# A nanobody against a Fusarium ketoreductase domain

The target is a ketoreductase (KR) domain-containing protein from Fusarium oxysporum, and the sequence used may be just one domain of it. The site spans an exposed strand, the helices on either side and nearby loops. The binder is a 122-residue nanobody.

Target sequence: MSSYVISGVSRGIGFELLRQLSENPANSVFGLVRNKAAVETKVAAEIGRSNIYIIQADTTDPDALKKAAQVVSEKTNGTLDYIIA

Starting nanobody: QVQLQESGGGLVQPGGSLRLSCSASGSGISIELMGWYRQALGKQRELVANITSGGRTSYIDSVKGRFTISRDNAKNMVYLQMNSLKPEDTAVYFCNALIRTRARRYEIDDYWGQGTQVTVSS

The predicted pose of the binder on its target:
């Protein structure tokens, strides 16, 4: 089981990482987005896996990153394996 | 629509206590993280305390041992018990929550209350 936090998952490389890493249901894949884009709709239509968690966070805000880390820690029982910027 | 509402602020003397409450309302909500921030006049908003859905807590150093955060998951409530209050604790206190709704099952979004004033003065 591995846990991944990916910055910038609304499109491009970040979204593709979200797609590929979530293929293993033992992985927990967390994506950070700055804006409430249509990421929910895109994930539901193109991936649809239950091991994906999208957190709205401005990555220039240290408090937002700390809050995201607390949610990740709770969902992974305190284990985070990979951070991908 | 998700809404957060604070209560319990007020005026108290140094050494006194207050209990802040925050309710989260909305259809089909799952609250991943709840907590309190504060903003003193002329300063930036700062974290005070957070609590996860599983009950794990985090505090800034200046309030450890004096403040206690707790939550009631059945009522979607979070509380901040503030003991041994100091003038430096004077601020507007904001409830904050990271919430996922049934309608948007992949996204965990950030929500804020309107704030409640806490004043600690002689």

Numbering runs sequentially along each chain, without an antibody scheme. All structures here are computed, and every gain, loss or tie is an estimate rather than a measurement. Each candidate is built on the best design so far and compared with it.

## The helix face around target K67

The first candidate, D110G, changes a CDR3 aspartate that forms a salt bridge with target K67. It is predicted to weaken binding sharply and is dropped. No reliable pose emerges. Glycine removes the lysine's charge partner and may also loosen the loop.

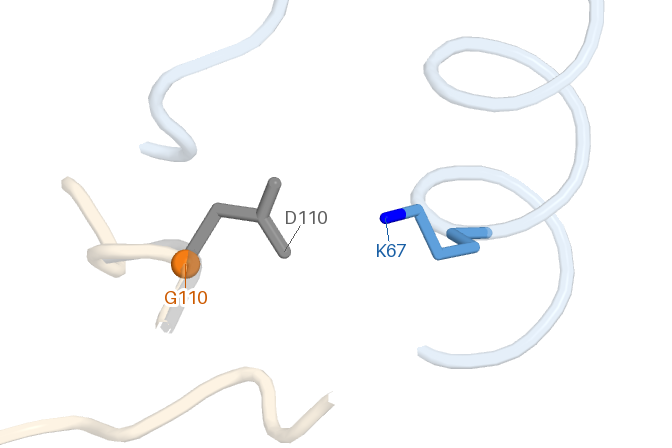
D110G overlaid on the earlier pose near target K67, with the old side chain gray, the new one orange and target residues blue. These views use one predicted model apiece and draw its polar contacts as dashes; the text goes by what most predictions agree on, which may be fewer bonds.

N96L replaces a binder asparagine that hydrogen bonds to the same lysine. Binding is predicted to weaken greatly, the complex becomes uncertain, and N96 stays. Leucine is similar in size but cannot accept a hydrogen bond, which probably suits the lysine's charged tip poorly.

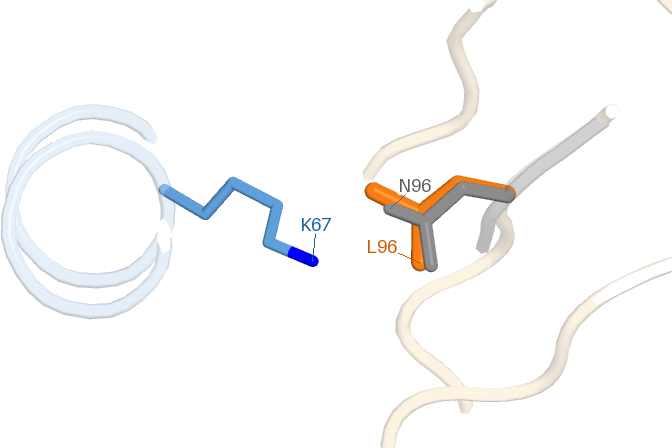
N96L overlaid on the earlier pose, with target K67.

## The strand edge and the CDR2 rim

R104E, R105Y and I108T come together in CDR3. Binder R104 rests against target E40, R105 makes a backbone hydrogen bond to it, and I108 pairs backbone to backbone with target I54 and Q56 while touching I55. The set is predicted to weaken binding severely and is discarded. There is no dependable pose; a glutamate beside target E40 could be repelled, but no substitution is isolated.

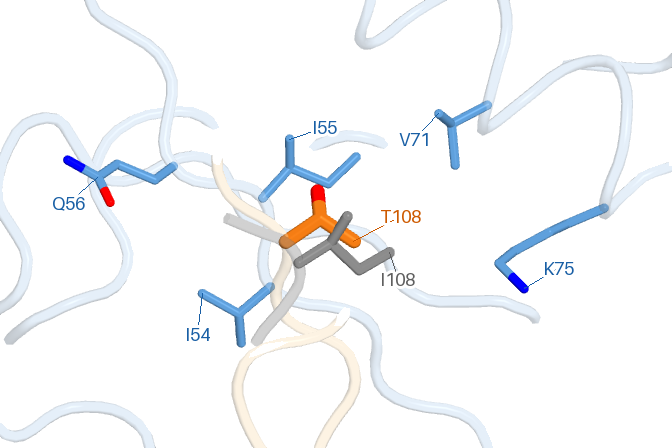
I108T overlaid on the earlier pose, with target I54, I55, Q56, V71 and K75.

I108S alters that strand-pairing isoleucine alone. It is predicted to strengthen binding and becomes the best design so far. Serine gives up the contact with target I55 but keeps the backbone pairing. In the binder's framework, Y37 gains a hydrogen bond to target K67 and L47 engages target D63, while binder R100 eases away from the like charge of target K75. The benefit may come from a shift in seating rather than from serine's own contacts.

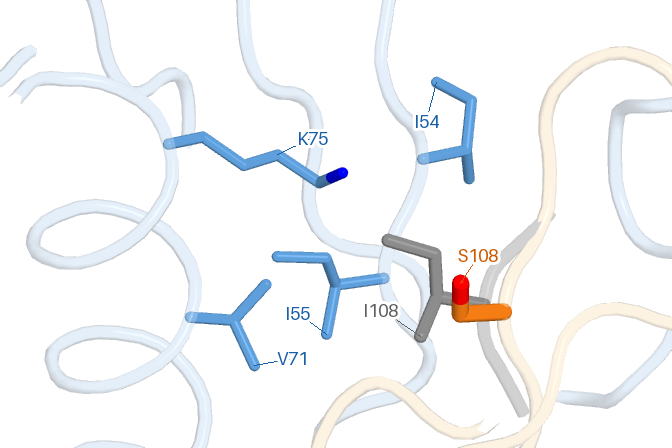
I108S with target I54, I55, V71 and K75.

The next candidate combines T52S and R56N in CDR2 with S108I. Binder T52 touches target Q70 and hydrogen bonds to E74, binder R56 only grazes E74, and S108 pairs with the strand. The combination is predicted to weaken binding greatly, so it is set aside. With no trustworthy pose, the contacts offer no explanation.

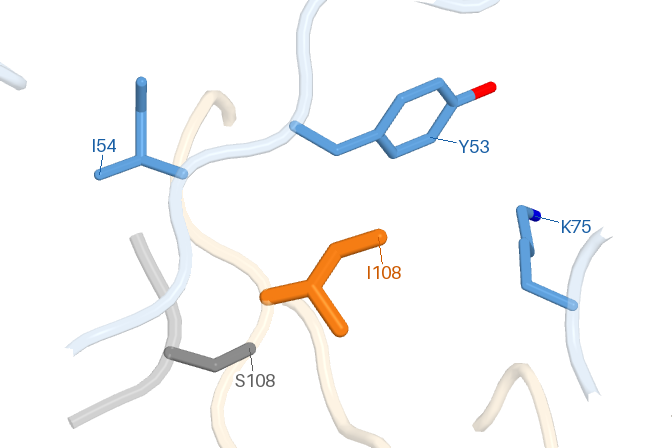
S108I with target Y53, I54 and K75.

S58W, E107L and S108A follow. Binder S58 brushes target Q70, and S108 holds the strand pairing. Binder E107 contacts target A37 and I54 and makes a backbone hydrogen bond to E40, though their negative charges lie close. Together they are predicted to strengthen binding, and all three are carried forward.

W58 now lies against target K66, L107 against target K36, I54 and Q56, and A108 preserves the pairing. Binder D109 also gains a salt bridge with target K36, although R100 is again near target K75. Removing a repulsion and adding nonpolar contact both plausibly help, but the credit cannot be divided.

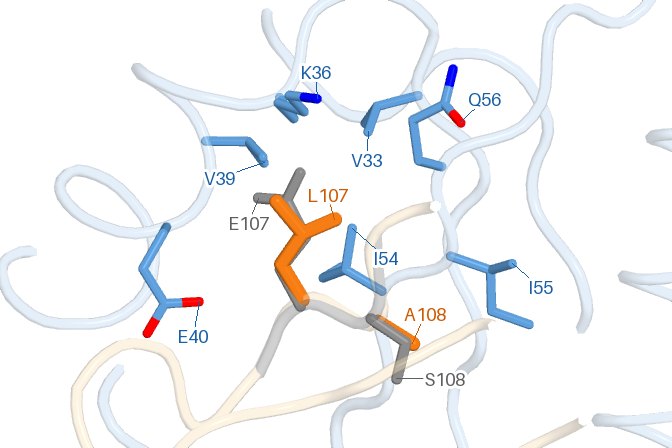
E107L and S108A with target V33, K36, V39, E40, I54, I55 and Q56.

T52S alone removes a methyl group from the threonine touching target Q70 and E74. It is predicted to weaken binding and is not kept. Serine still hydrogen bonds to E74 but loses Q70, and binder R56 trades the salt bridge it has by now formed with E74 for a hydrogen bond to target S73. These modest rearrangements do not clearly explain the loss.

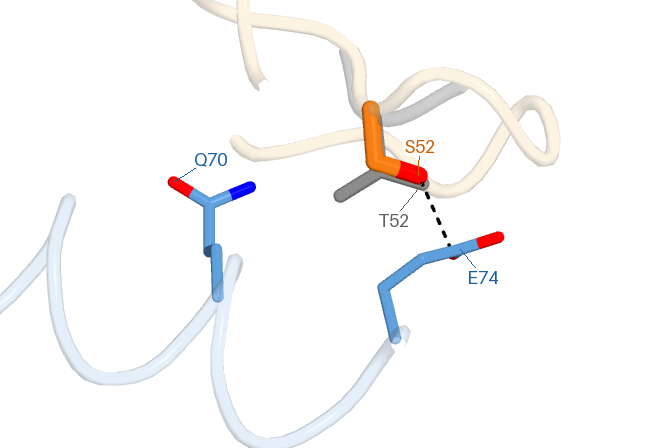
T52S with target Q70 and E74.

## The CDR3 tip and its neighbors

R102A shortens a binder arginine with no steady target contact. Predicted binding is essentially unchanged, and the best design so far stands. Alanine makes no lasting contact either, so the position probably contributes little.

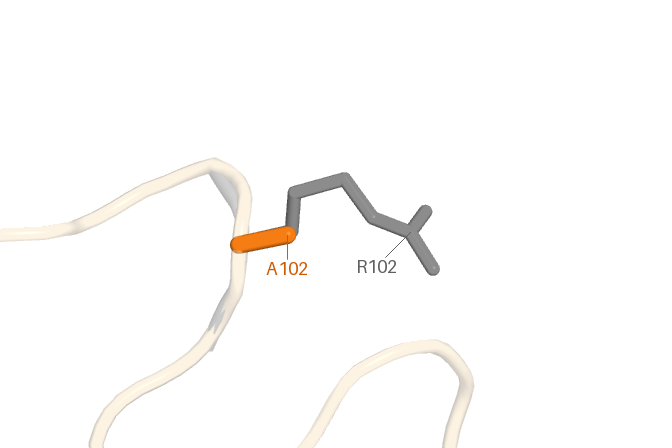
R102A, with no target residue close enough to draw.

R56N, R100K and R102A replace a trio of binder arginines. R56 forms a salt bridge with target E74 and a hydrogen bond to N77, R100 sits near target K75, and R102 is free. The predicted effect is about neutral, and none is adopted. N56 still hydrogen bonds to E74, while K100 has no steady contact. Relief of repulsion may offset the lost salt bridge, or neither may matter much.

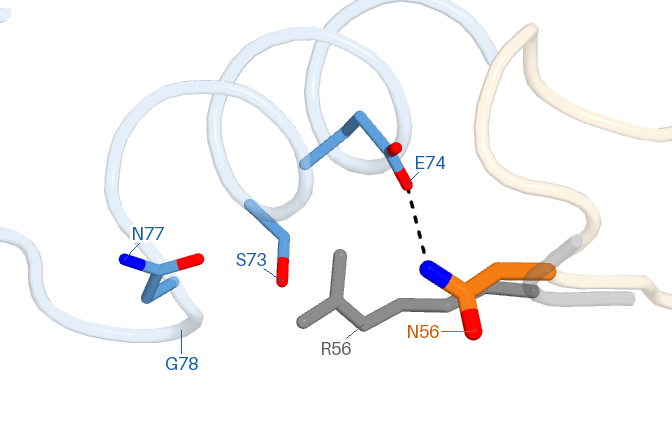
R56N with target S73, E74, N77 and G78.

Next come L33I, N96S and Y106S. Binder L33 lies on target K67, Q70 and V71, and N96 bonds to K67. Binder Y106 packs against target E40, V43, A44, G48 and I52, hydrogen bonds to the R49 backbone, and uses its own backbone to bond to E40 and I54. This candidate is predicted to weaken binding drastically and is dropped. No convincing pose remains. Losing the ring is a likely cause, but the helix contacts are altered too.

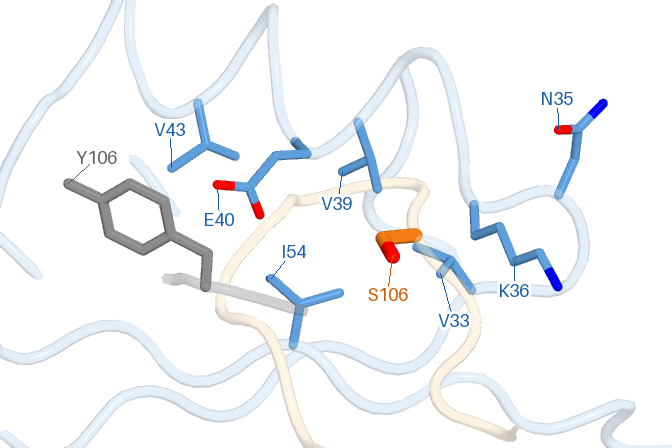
Y106S overlaid on the earlier pose, with target V33, N35, K36, V39, E40, V43 and I54.

R105P changes a binder residue that makes a backbone hydrogen bond to target E40. Binding is predicted to stay about level, so arginine remains. Proline, which lacks a backbone NH, only skims E40. The bond appears dispensable, or a stiffer loop may compensate.

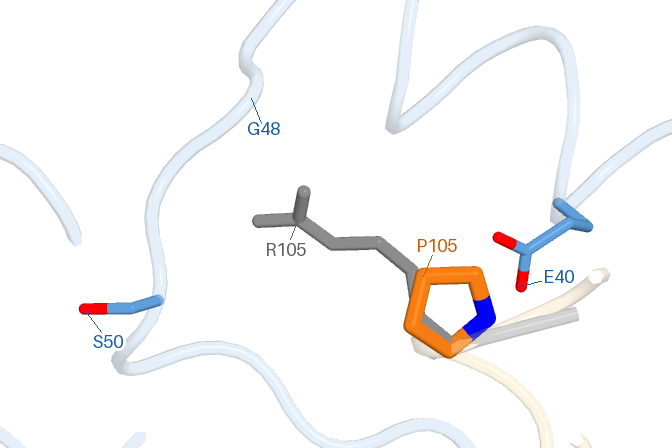
R105P with target E40, G48 and S50.

## Across the CDR loops

E32D, W58S and L107S touch every CDR. Binder E32 contacts target V71 and forms a salt bridge with K75, W58 covers target K66, and L107 sits against target K36, I54 and Q56. A large weakening of binding is predicted, and the candidate is discarded. Its pose is unresolved, but the small serines presumably give up nonpolar contact at both ends of the site.

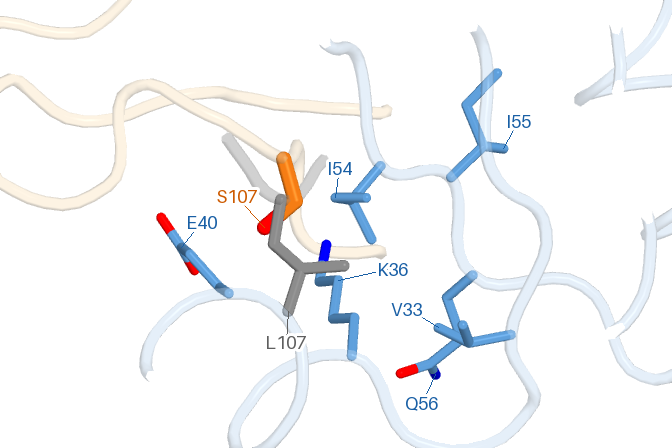
L107S with target V33, K36, E40, I54, I55 and Q56.

Another candidate carries E32Y, R56S and L98N. Binder E32 and R56 pair with target K75 and E74, while L98 lightly touches target I55, Q56, K67 and V71. The trio is predicted to weaken binding markedly and is not retained. No pose is secure; losing both charge pairs while making a nonpolar position polar may be too much at once.

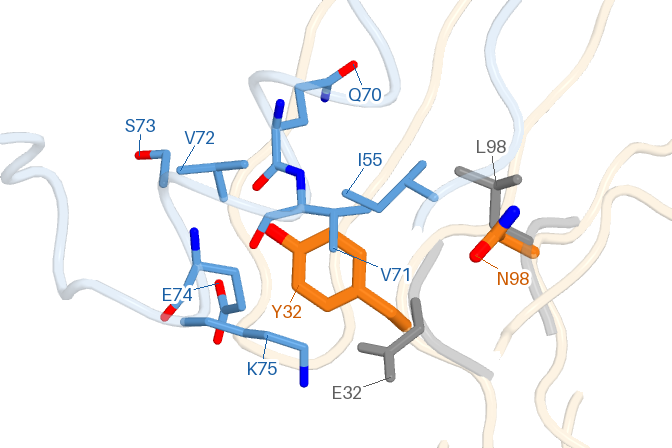
E32Y and L98N overlaid on the earlier pose, with target I55 and Q70 through K75.

Y106T changes only the tyrosine lying between the target's E40 helix and its strand. It is predicted to weaken binding greatly, and tyrosine stays. The model finds no reliable pose. Threonine, like serine earlier, is probably too short to fill the space against target V43, A44 and I52.

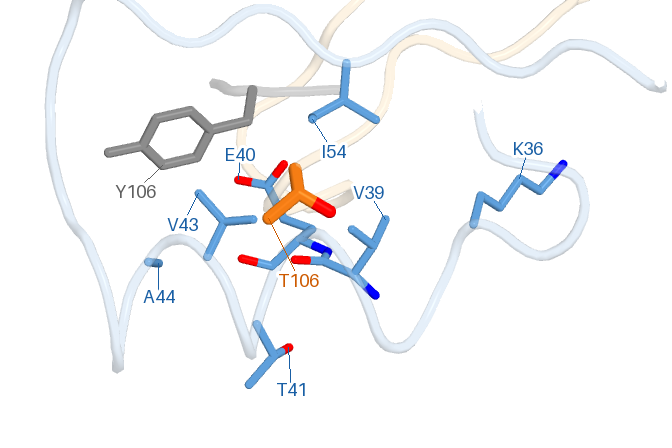
Y106T overlaid on the earlier pose, with target K36, V39, E40, T41, V43, A44 and I54.

E32D, W58T and L107I revisit the binder residues that meet target K75, K66 and the K36/I54 patch, respectively. Predicted binding weakens steeply, and the set is dropped. D32 keeps the salt bridge, and I107 still touches target K36 and I54, adding V39 and E40 but losing Q56. T58 bonds to target Q70 instead of covering K66, and binder L47 loses target D63. A poorer grip on that end of the helix could be responsible, though no substitution is isolated.

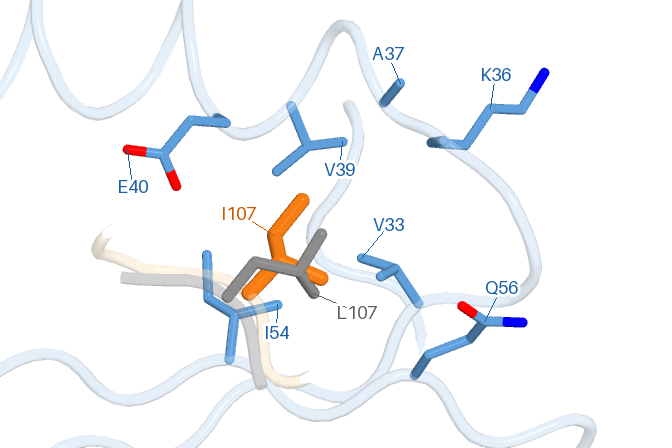
L107I with target V33, K36, A37, V39, E40, I54 and Q56.

L33I, R56Y and D110F alter the leucine on target K67, Q70 and V71, the arginine paired with target E74, and the aspartate paired with K67. They are predicted to weaken binding heavily and are not kept. The pose is uncertain. Like glycine, phenylalanine cannot supply K67 with a countercharge, which may account for part of the loss.

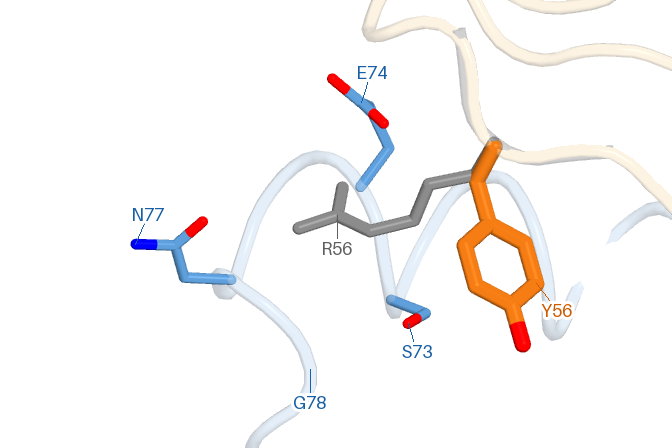
R56Y overlaid on the earlier pose, with target S73, E74, N77 and G78.

T52S, R102A and A108I change the threonine on target Q70 and E74, the free arginine, and the alanine paired with the target strand. This combination is predicted to strengthen binding and is carried forward. S52 keeps its hydrogen bond to E74, A102 stays free, and I108 adds contact with target I55 to the backbone pairing.

Since T52S alone was unfavorable and R102A neutral, that added packing is a tempting explanation. Yet A108I is not tested alone, and replacing isoleucine with serine helped earlier, so the effect seems to depend on the surrounding sequence.

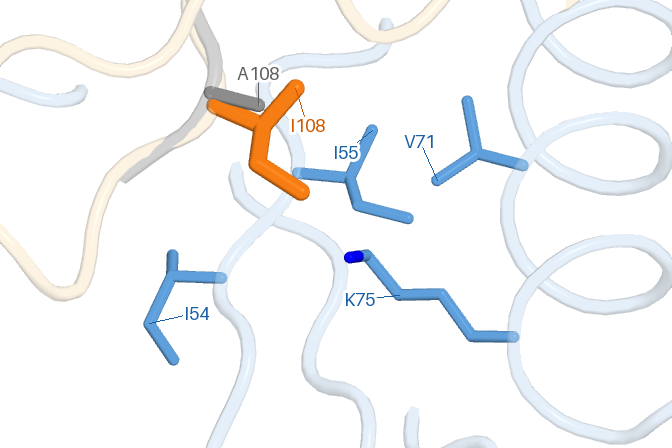
A108I with target I54, I55, V71 and K75.

## What the target wants

The best design overall carries T52S, S58W, R102A and E107L, with position 108 back at isoleucine. Its modelled interface is confident, and it is predicted to bind far more strongly than the start.

Final nanobody: QVQLQESGGGLVQPGGSLRLSCSASGSGISIELMGWYRQALGKQRELVANISSGGRTWYIDSVKGRFTISRDNAKNMVYLQMNSLKPEDTAVYFCNALIRTAARRYLIDDYWGQGTQVTVSS

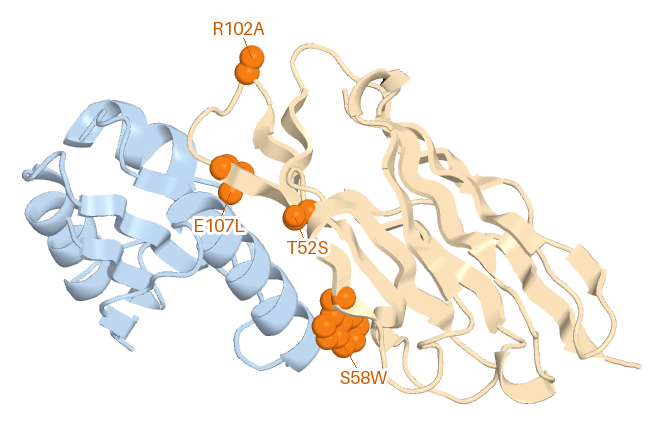
The final complex, with the target pale blue, the binder pale orange and side chains that differ from the start as orange spheres.

The predictions favor a CDR3 that pairs its backbone with target I54 and Q56, with a large aromatic side chain at binder 106 against target V43, A44 and I52. They also favor polar partners for target K67: an acid at binder 110 and a hydrogen-bond acceptor at 96.

Combined substitutions suggest, less firmly, leucine at binder 107 and tryptophan at 58 over target K66. The favored design also keeps an acid at binder 32 facing target K75 and hydrogen-bond donors at 52 and 56 facing target E74. Binder 102 and 105 tolerate the changes tried, while 108 can be isoleucine, serine or alanine depending on context.

The predictions argue most clearly against shrinking binder Y106 or stripping target K67 of its partners, and more tentatively against placing an acid beside target E40.